# Mutating an antibody against a bacterial thioredoxin-like protein

The target was a bacterial thioredoxin-like fold domain-containing protein: MHITFVKKILANGEPCQKCADVEKQLVKSGNMGRISETLIADERDPDSAGMVLAKELEVQRAPFFVVDHENGEEKVYTVYFKFAKEVLGKESSSVDKGKETLNDNPDLDFI

The starting antibody Fv, numbered sequentially along each chain, was: VH: EVQLQQSGPVLVKPGASVKISCKASGYNFLDSAMHWVRQSNGKSLEWIGRIDPNLGITSYKHNFKDKASLTVDKSSSTAYMELHSLTSEDSAVYYCARGSFGYWGQGTTLTVSS VL: QAVVTQESALTTSPGETVTLTCRSSTGAVTTSDFPNWVQEKPDHLFTGLIAGTSYRVPGVPARFSGSLIGDKAALTITGAQTEDEAIYFCALYYNFLWVFGGGTKLTVL

A model of the two together, with the target as the first chain:
């Protein structure tokens, strides 16, 4: 499984806030190491790797994730919560304090 | 800190092919397209094409579509331009440039002489 | 085929402000044309100055600025210096293709 994380740099050279918030969540949850590759969609450069990939996949929002499965399936996630539940949650939950929760499908929109 | 190191000058006869290299360092090679540009007679710049090193997607100016072939080697962070069916009109200095044209190679002089 | 037009030559003096322009044959230049500015100094030394209209490439002196003025992209040198004597190219983006202007030779006397 190959995971590409695409984040945006604005025309003024600053990171997009939503991308920074998602990256912080990846670091805090210990999942940044699960990212195979990070690409930059740079608004100053139409040929930046993230801009090229977004155009190819017809993605209009950042950040987004591209998950390439070994069977050749490719899935694009533009909602971090959905990516975290479907991709990150399958691999490990090593810091679960044994709580049973009703948050199997929480609506988290903090980005 | 960003460096683009090109291969040395080339002298060839008409009809030959040549491959020019551009080794990148000081940035993540996959983040940005590599452009190729030529300067004839020390004056105007002609954009030849670009390659996205992550996907291998290429775009060429129409008049170079059959003249140039762009490739990359991700493992060595090196971009290549092969020029085909050379004529004396192809004599120029050829440059690689990183996306947004912020950083340029030193140039490769190509001389096509009968 | 789009044509990008620049002044062929401009002369300025040390300490003066000079503005170079970049015109598109297809219409007004906008931020969607990604105007980039590049400097050529003697012995084929190329350096990027401005990316995406107004973003100064890291390490470029603050006297260089990029903008849109009227229907054109502009490179302004505020307080020109003798080492700014060079050829300046703009490049515009047209639907996955790039076109360079003919370059402006700036003389600083």

Every structure and binding outcome here is a computed prediction, not a measurement.

## 1. Heavy 52, 54 and 55

The first candidate changed heavy aspartate 52 to valine, asparagine 54 to glutamine and leucine 55 to isoleucine. These CDR-H2 residues had touched the target's Val52, Leu39 and Leu53, respectively. Introduced together, the mutations greatly improved predicted affinity, and this became the parent sequence.

Heavy Val52 and Ile55 both met the target's Ala49 and Val52, while Gln54 hydrogen-bonded to the backbone of its Thr38. Better coverage of this hydrophobic patch probably outweighed the hydrogen bonds lost from CDR-H1.

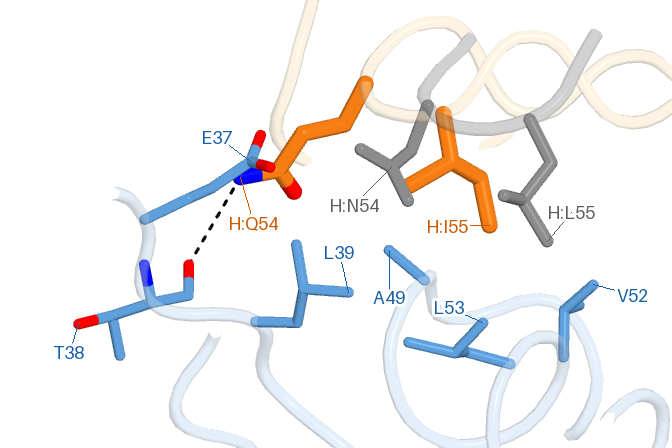
Heavy asparagine 54 to glutamine and leucine 55 to isoleucine near target Thr38, Leu39 and Ala49, with old side chains gray, new ones orange and the target blue. These views use one predicted model apiece and draw its polar contacts as dashes; only those that persist from model to model count as bonds in the text.

## 2. Heavy 54 and 57

Next came heavy glutamine 54 to asparagine and isoleucine 57 to leucine. Gln54 had reached the target's Thr38, Leu39 and Ala49, and Ile57 its Val52 and Glu56. Predicted binding fell sharply.

The shorter Asn54 kept only Leu39, and Leu57 merely grazed the target, suggesting that length and branching matter even between similar residues.

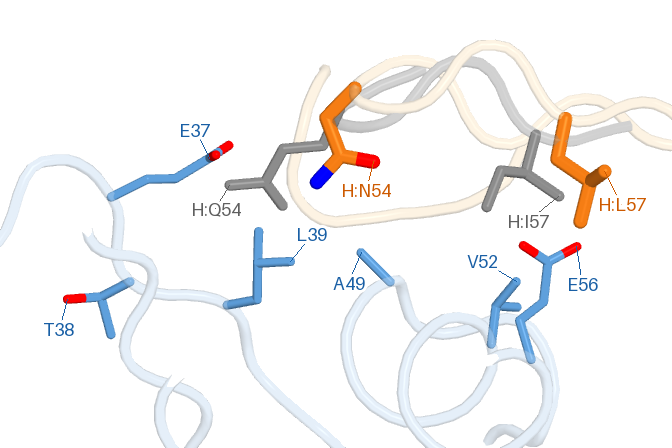
Heavy glutamine 54 to asparagine and isoleucine 57 to leucine near target Thr38, Leu39, Val52 and Glu56.

## 3. Light 33 and 96

This candidate changed light aspartate 33 to asparagine and phenylalanine 96 to aspartate. Asp33 had no steady contact, while Phe96 lay against the target's Lys55. Carrying both, the binder was expected to attach more firmly, and it became the parent sequence.

Asn33 made no lasting contact either. Asp96 still touched Lys55 but sat near the target's like-charged Asp47, so the contacts did not explain the gain.

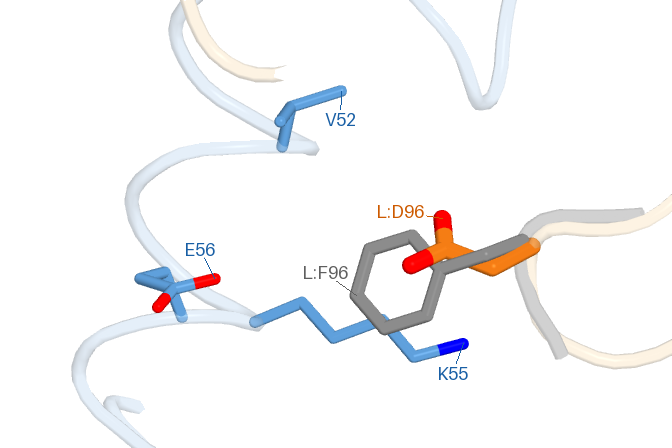
Light phenylalanine 96 to aspartate near target Lys55.

## 4. Heavy 33 and 50

The mutations were heavy alanine 33 to asparagine and arginine 50 to tyrosine. Ala33 had brushed the target's Asp47, while Arg50 formed a salt bridge with it and touched target Val52. The pair severely compromised modelled affinity.

No reliable pose emerged. Losing the charge pair was a plausible cause, though Asn33 may have contributed.

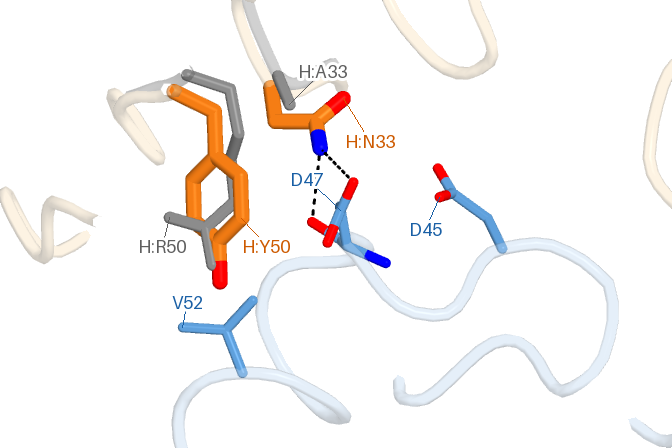
Heavy arginine 50 to tyrosine and alanine 33 to asparagine near target Asp45, Asp47 and Val52.

## 5. Heavy 55 and 57, light 93

Here heavy isoleucine 55 went to glutamate, heavy isoleucine 57 to valine and light tyrosine 93 to arginine. Ile55 had covered the target's Leu39, Ala49, Val52 and Leu53, with Ile57 alongside, and Tyr93 had rested on its Pro46. Predicted binding was reduced.

Arg93 gained a salt bridge to Asp47, but Glu55 gave up the hydrophobic patch and lay near the target's negative Glu56, while Val57 scarcely reached. Those costs apparently dominated.

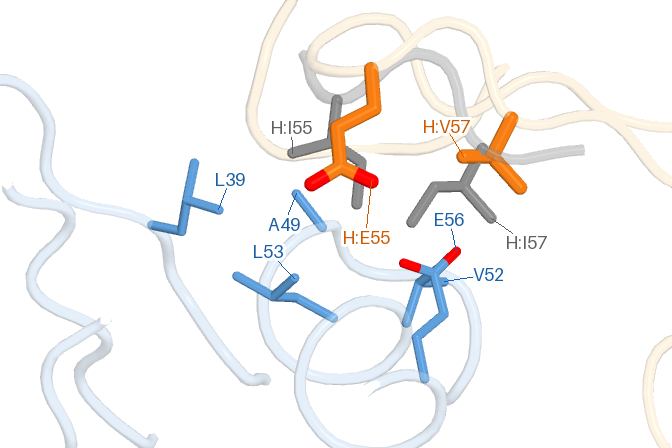
Heavy isoleucine 55 to glutamate and isoleucine 57 to valine near target Val52, Leu53 and Glu56.

## 6. Heavy 35, 52 and 55

This candidate combined heavy histidine 35 to arginine, valine 52 to isoleucine and isoleucine 55 to valine. His35 had hydrogen-bonded to the target's Asp47, and the other two sat on the hydrophobic patch. The binder was expected to attach far less firmly.

Arg35 formed salt bridges with target Asp45 and Asp47, Ile52 also reached Asp47, and Val55 kept only Leu39. The larger side chains may have crowded Asp47, despite the attractive charge pairing.

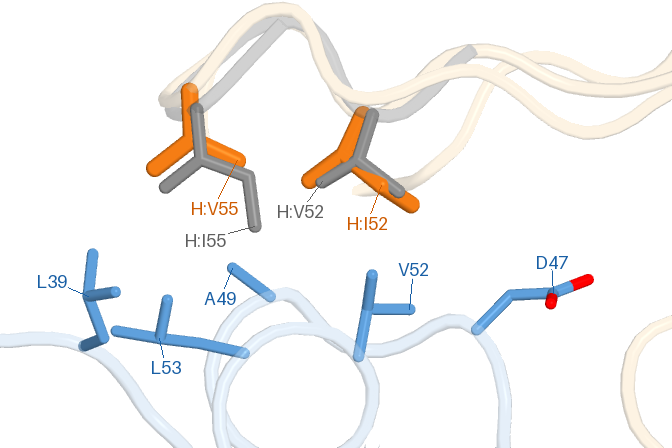
Heavy valine 52 to isoleucine and isoleucine 55 to valine near target Leu39, Asp47 and Ala49.

## 7. Heavy 100, light 93 and 96

Next were heavy serine 100 to proline, light tyrosine 93 to histidine and light aspartate 96 to arginine. Ser100 had grazed the target's Asp45, Tyr93 touched its Pro46 and Asp96 its Lys55. Predicted affinity was conserved, and the parent sequence stayed.

Pro100 had no steady contact, His93 kept Pro46, and Arg96 formed a salt bridge with target Glu56. Position 96 seemed to accept either charge, unless the mutations offset one another.

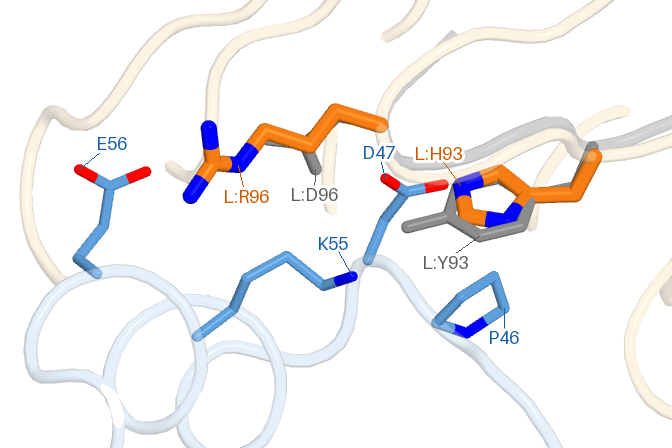
Light tyrosine 93 to histidine and aspartate 96 to arginine near target Pro46, Lys55 and Glu56.

## 8. Heavy 100

Heavy serine 100 to threonine altered the CDR-H3 residue that skimmed the target's Asp45. Computed binding was essentially unchanged, and the mutation was not kept.

Thr100 packed against Asp45, but an extra methyl group beside a charged residue probably offered little.

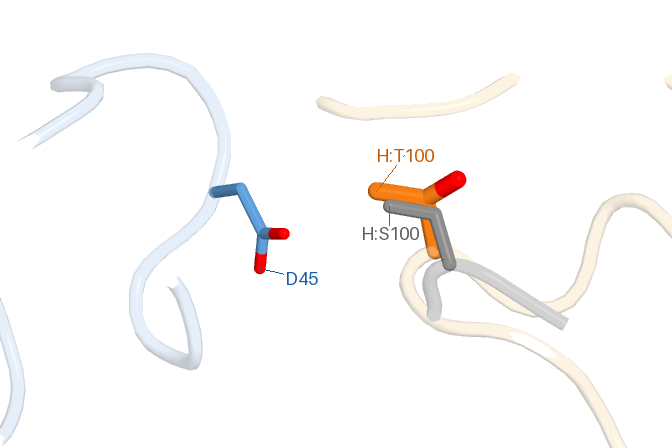
Heavy serine 100 to threonine near target Asp45.

## 9. Heavy 100, light 34 and 93

This candidate took heavy serine 100 to aspartate, light phenylalanine 34 to isoleucine and light tyrosine 93 to valine. Ser100 had bordered the target's Asp45, both rings had touched its Pro46, and Phe34 also met its Arg44. The binder was predicted to attach less firmly.

Ile34 lost Arg44, Val93 hardly reached Pro46, and Asp100 made no steady contact. Aromatic faces pack well against proline, so removing both was a likely cost.

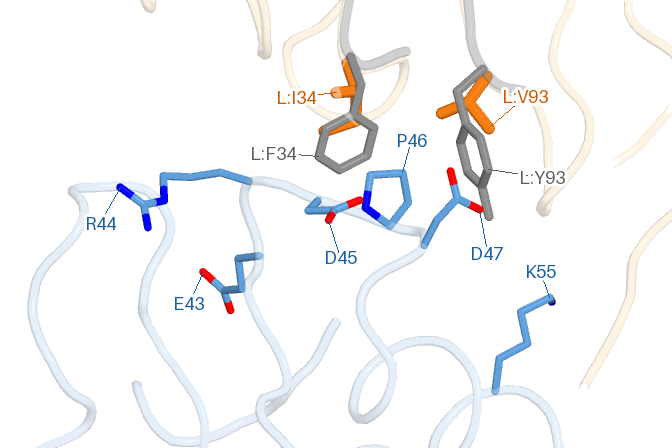
Light phenylalanine 34 to isoleucine and tyrosine 93 to valine near target Arg44 and Pro46.

## 10. Heavy 55, light 34

Heavy isoleucine 55 to phenylalanine was paired with light phenylalanine 34 to lysine. The old residues had covered the hydrophobic patch and the target's Arg44 and Pro46, respectively. Modelled affinity was compromised.

Phe55 missed target Val52, and Lys34 traded Arg44 for a hydrogen bond to the backbone of target Glu43. Heavy His35 also lost its bond to Asp47, suggesting a wider disturbance of the fit.

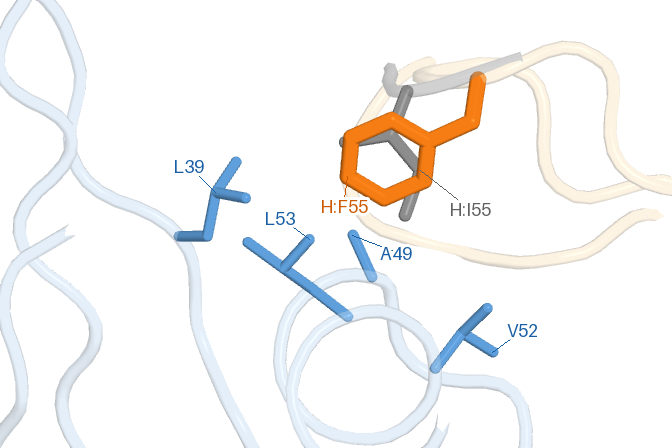
Heavy isoleucine 55 to phenylalanine near target Leu39, Ala49, Val52 and Leu53.

## 11. Heavy 50

Heavy arginine 50 to serine changed only the salt-bridge partner of the target's Asp47. Predicted binding dropped steeply.

Short, neutral Ser50 barely reached Asp47 and lost target Val52. This isolated the arginine's value, which likely came from both charge and reach.

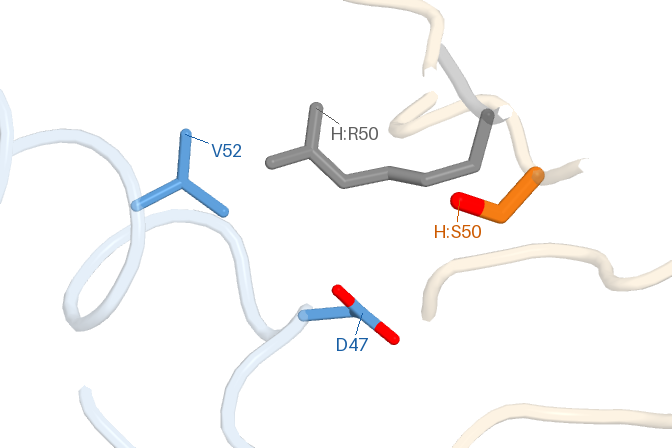
Heavy arginine 50 to serine near target Asp47 and Val52.

## 12. Heavy 50

Heavy arginine 50 to asparagine put an amide in place of the same partner of Asp47. The binder was expected to attach less firmly, though the loss was smaller than with serine.

Asn50 hydrogen-bonded to Asp47, apparently a partial substitute for the salt bridge.

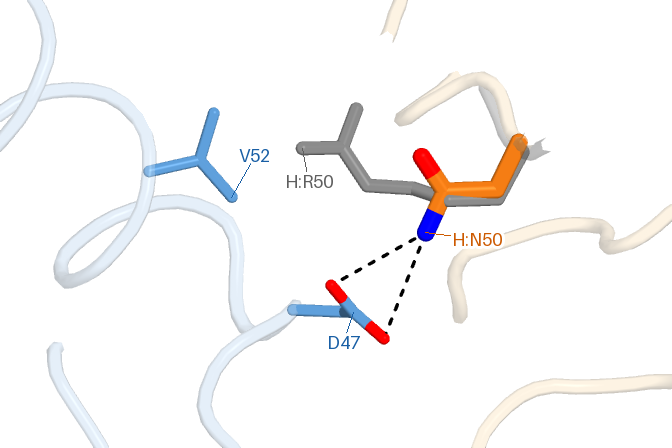
Heavy arginine 50 to asparagine near target Asp47 and Val52.

## 13. Light 34 and 95

The mutations were light phenylalanine 34 to tyrosine and asparagine 95 to glutamate. Phe34 had touched the target's Arg44 and Pro46, and Asn95 had hydrogen-bonded to its Lys55. Predicted affinity held level, and neither mutation was kept.

Tyr34 preserved the ring's contacts. Glu95 only brushed Lys55, so that hydrogen bond looked dispensable.

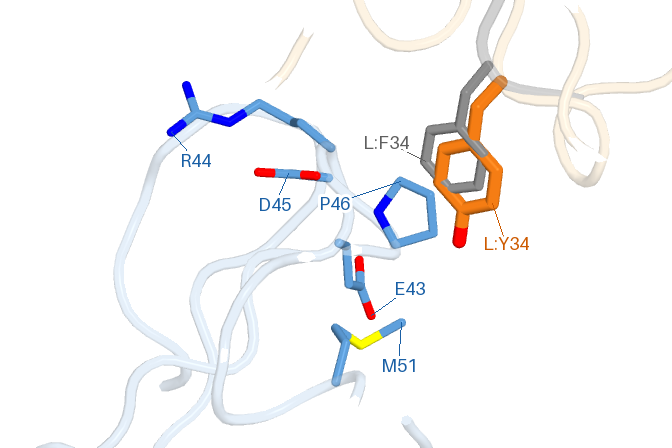
Light phenylalanine 34 to tyrosine near target Arg44 and Pro46.

## 14. Light 55

Light tyrosine 55 to arginine replaced a CDR-L2 residue with no steady target contact in the parent sequence. Computed binding improved, and this became the new parent sequence.

The contacts gave no reason: Arg55 sat near the target's like-charged Arg44, and light Trp98 stopped packing against Pro46. Longer-range attraction to this largely acidic loop was one possibility.

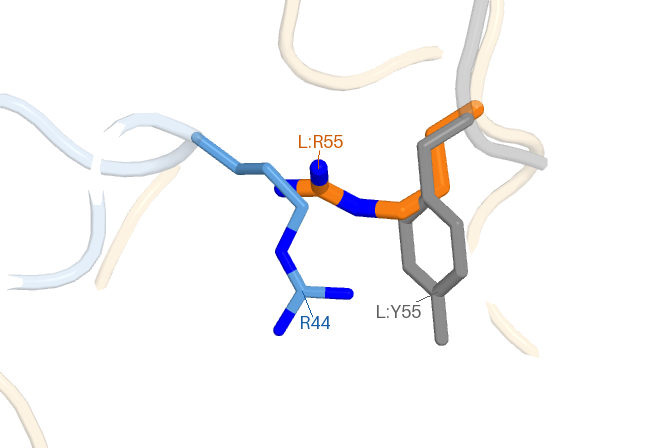
Light tyrosine 55 to arginine near target Arg44.

## 15. Heavy 50

Heavy arginine 50 to glutamate reversed the charge paired with the target's Asp47. The binder was predicted to attach far less firmly.

It found no dependable pose, consistent with repulsion replacing the salt bridge.

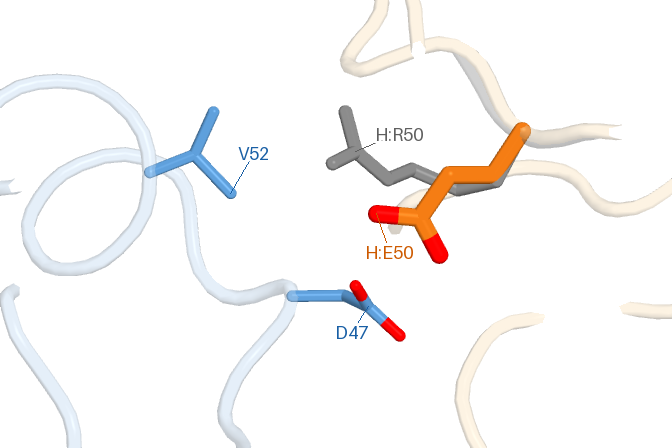
Heavy arginine 50 to glutamate near target Asp47 and Val52, with the variant laid onto the earlier design's pose.

## 16. Heavy 55

Heavy isoleucine 55 to valine trimmed the side chain spanning the target's Leu39, Ala49, Val52 and Leu53. Modelled affinity was conserved, and the parent sequence stayed.

Val55 touched only Leu39, but heavy Ile57 picked up Leu53, perhaps compensating. This pointed to Arg35 or Ile52 as the likelier source of candidate 6's loss.

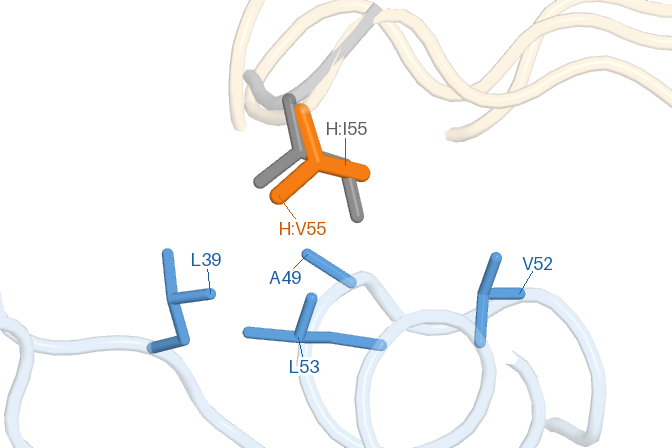
Heavy isoleucine 55 to valine near target Leu39, Ala49, Val52 and Leu53.

## 17. Heavy 50 and 55, light 93

This candidate changed heavy arginine 50 to tyrosine, heavy isoleucine 55 to lysine and light tyrosine 93 to tryptophan. The old residues had engaged the target's Asp47, hydrophobic patch and Pro46, respectively. Predicted binding was greatly reduced.

The pose shifted. Trp93 kept Pro46 and heavy Lys55 formed salt bridges with target Asp68 and Glu74, but Tyr50 touched only target Val52. The new charge pairs apparently could not replace the one with Asp47.

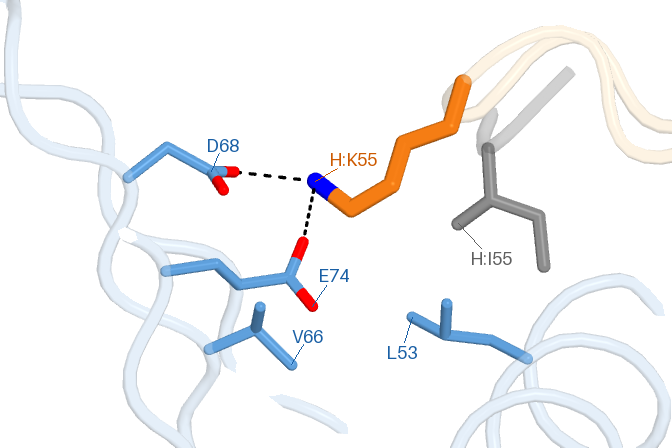
Heavy isoleucine 55 to lysine near target Leu53, Asp68 and Glu74, with the old binder laid onto the new pose.

## What the target wants

The best design was candidate 14, which also carried the mutations of candidates 1 and 3: VH: EVQLQQSGPVLVKPGASVKISCKASGYNFLDSAMHWVRQSNGKSLEWIGRIVPQIGITSYKHNFKDKASLTVDKSSSTAYMELHSLTSEDSAVYYCARGSFGYWGQGTTLTVSS VL: QAVVTQESALTTSPGETVTLTCRSSTGAVTTSNFPNWVQEKPDHLFTGLIAGTSRRVPGVPARFSGSLIGDKAALTITGAQTEDEAIYFCALYYNDLWVFGGGTKLTVL

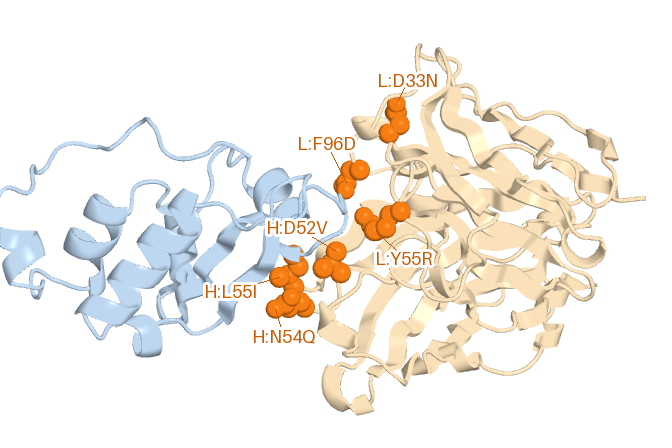
The final complex, with the target pale blue, the binder pale orange and side chains that differ from the start as orange spheres.

This design had a confidently modelled interface and was predicted to bind far better than the start.

Above all, the predictions favored heavy Arg50 paired with the target's Asp47, supported by hydrogen bonds from heavy His35 and light Trp98. Across the target's Leu39, Ala49, Val52 and Leu53, they favored branched hydrophobic residues (heavy Val52, Ile55 or Val55, and Ile57) alongside the reach of heavy Gln54. Against its Pro46, they favored aromatic rings at light 34 and 93. Light Arg55, and light Asn33 with Asp96, also helped, for unclear reasons.

The predictions argued against any tested replacement of heavy Arg50. From combined mutations, they also cautioned against charge at heavy 55, extra bulk around Asp47 and removing the rings beside Pro46.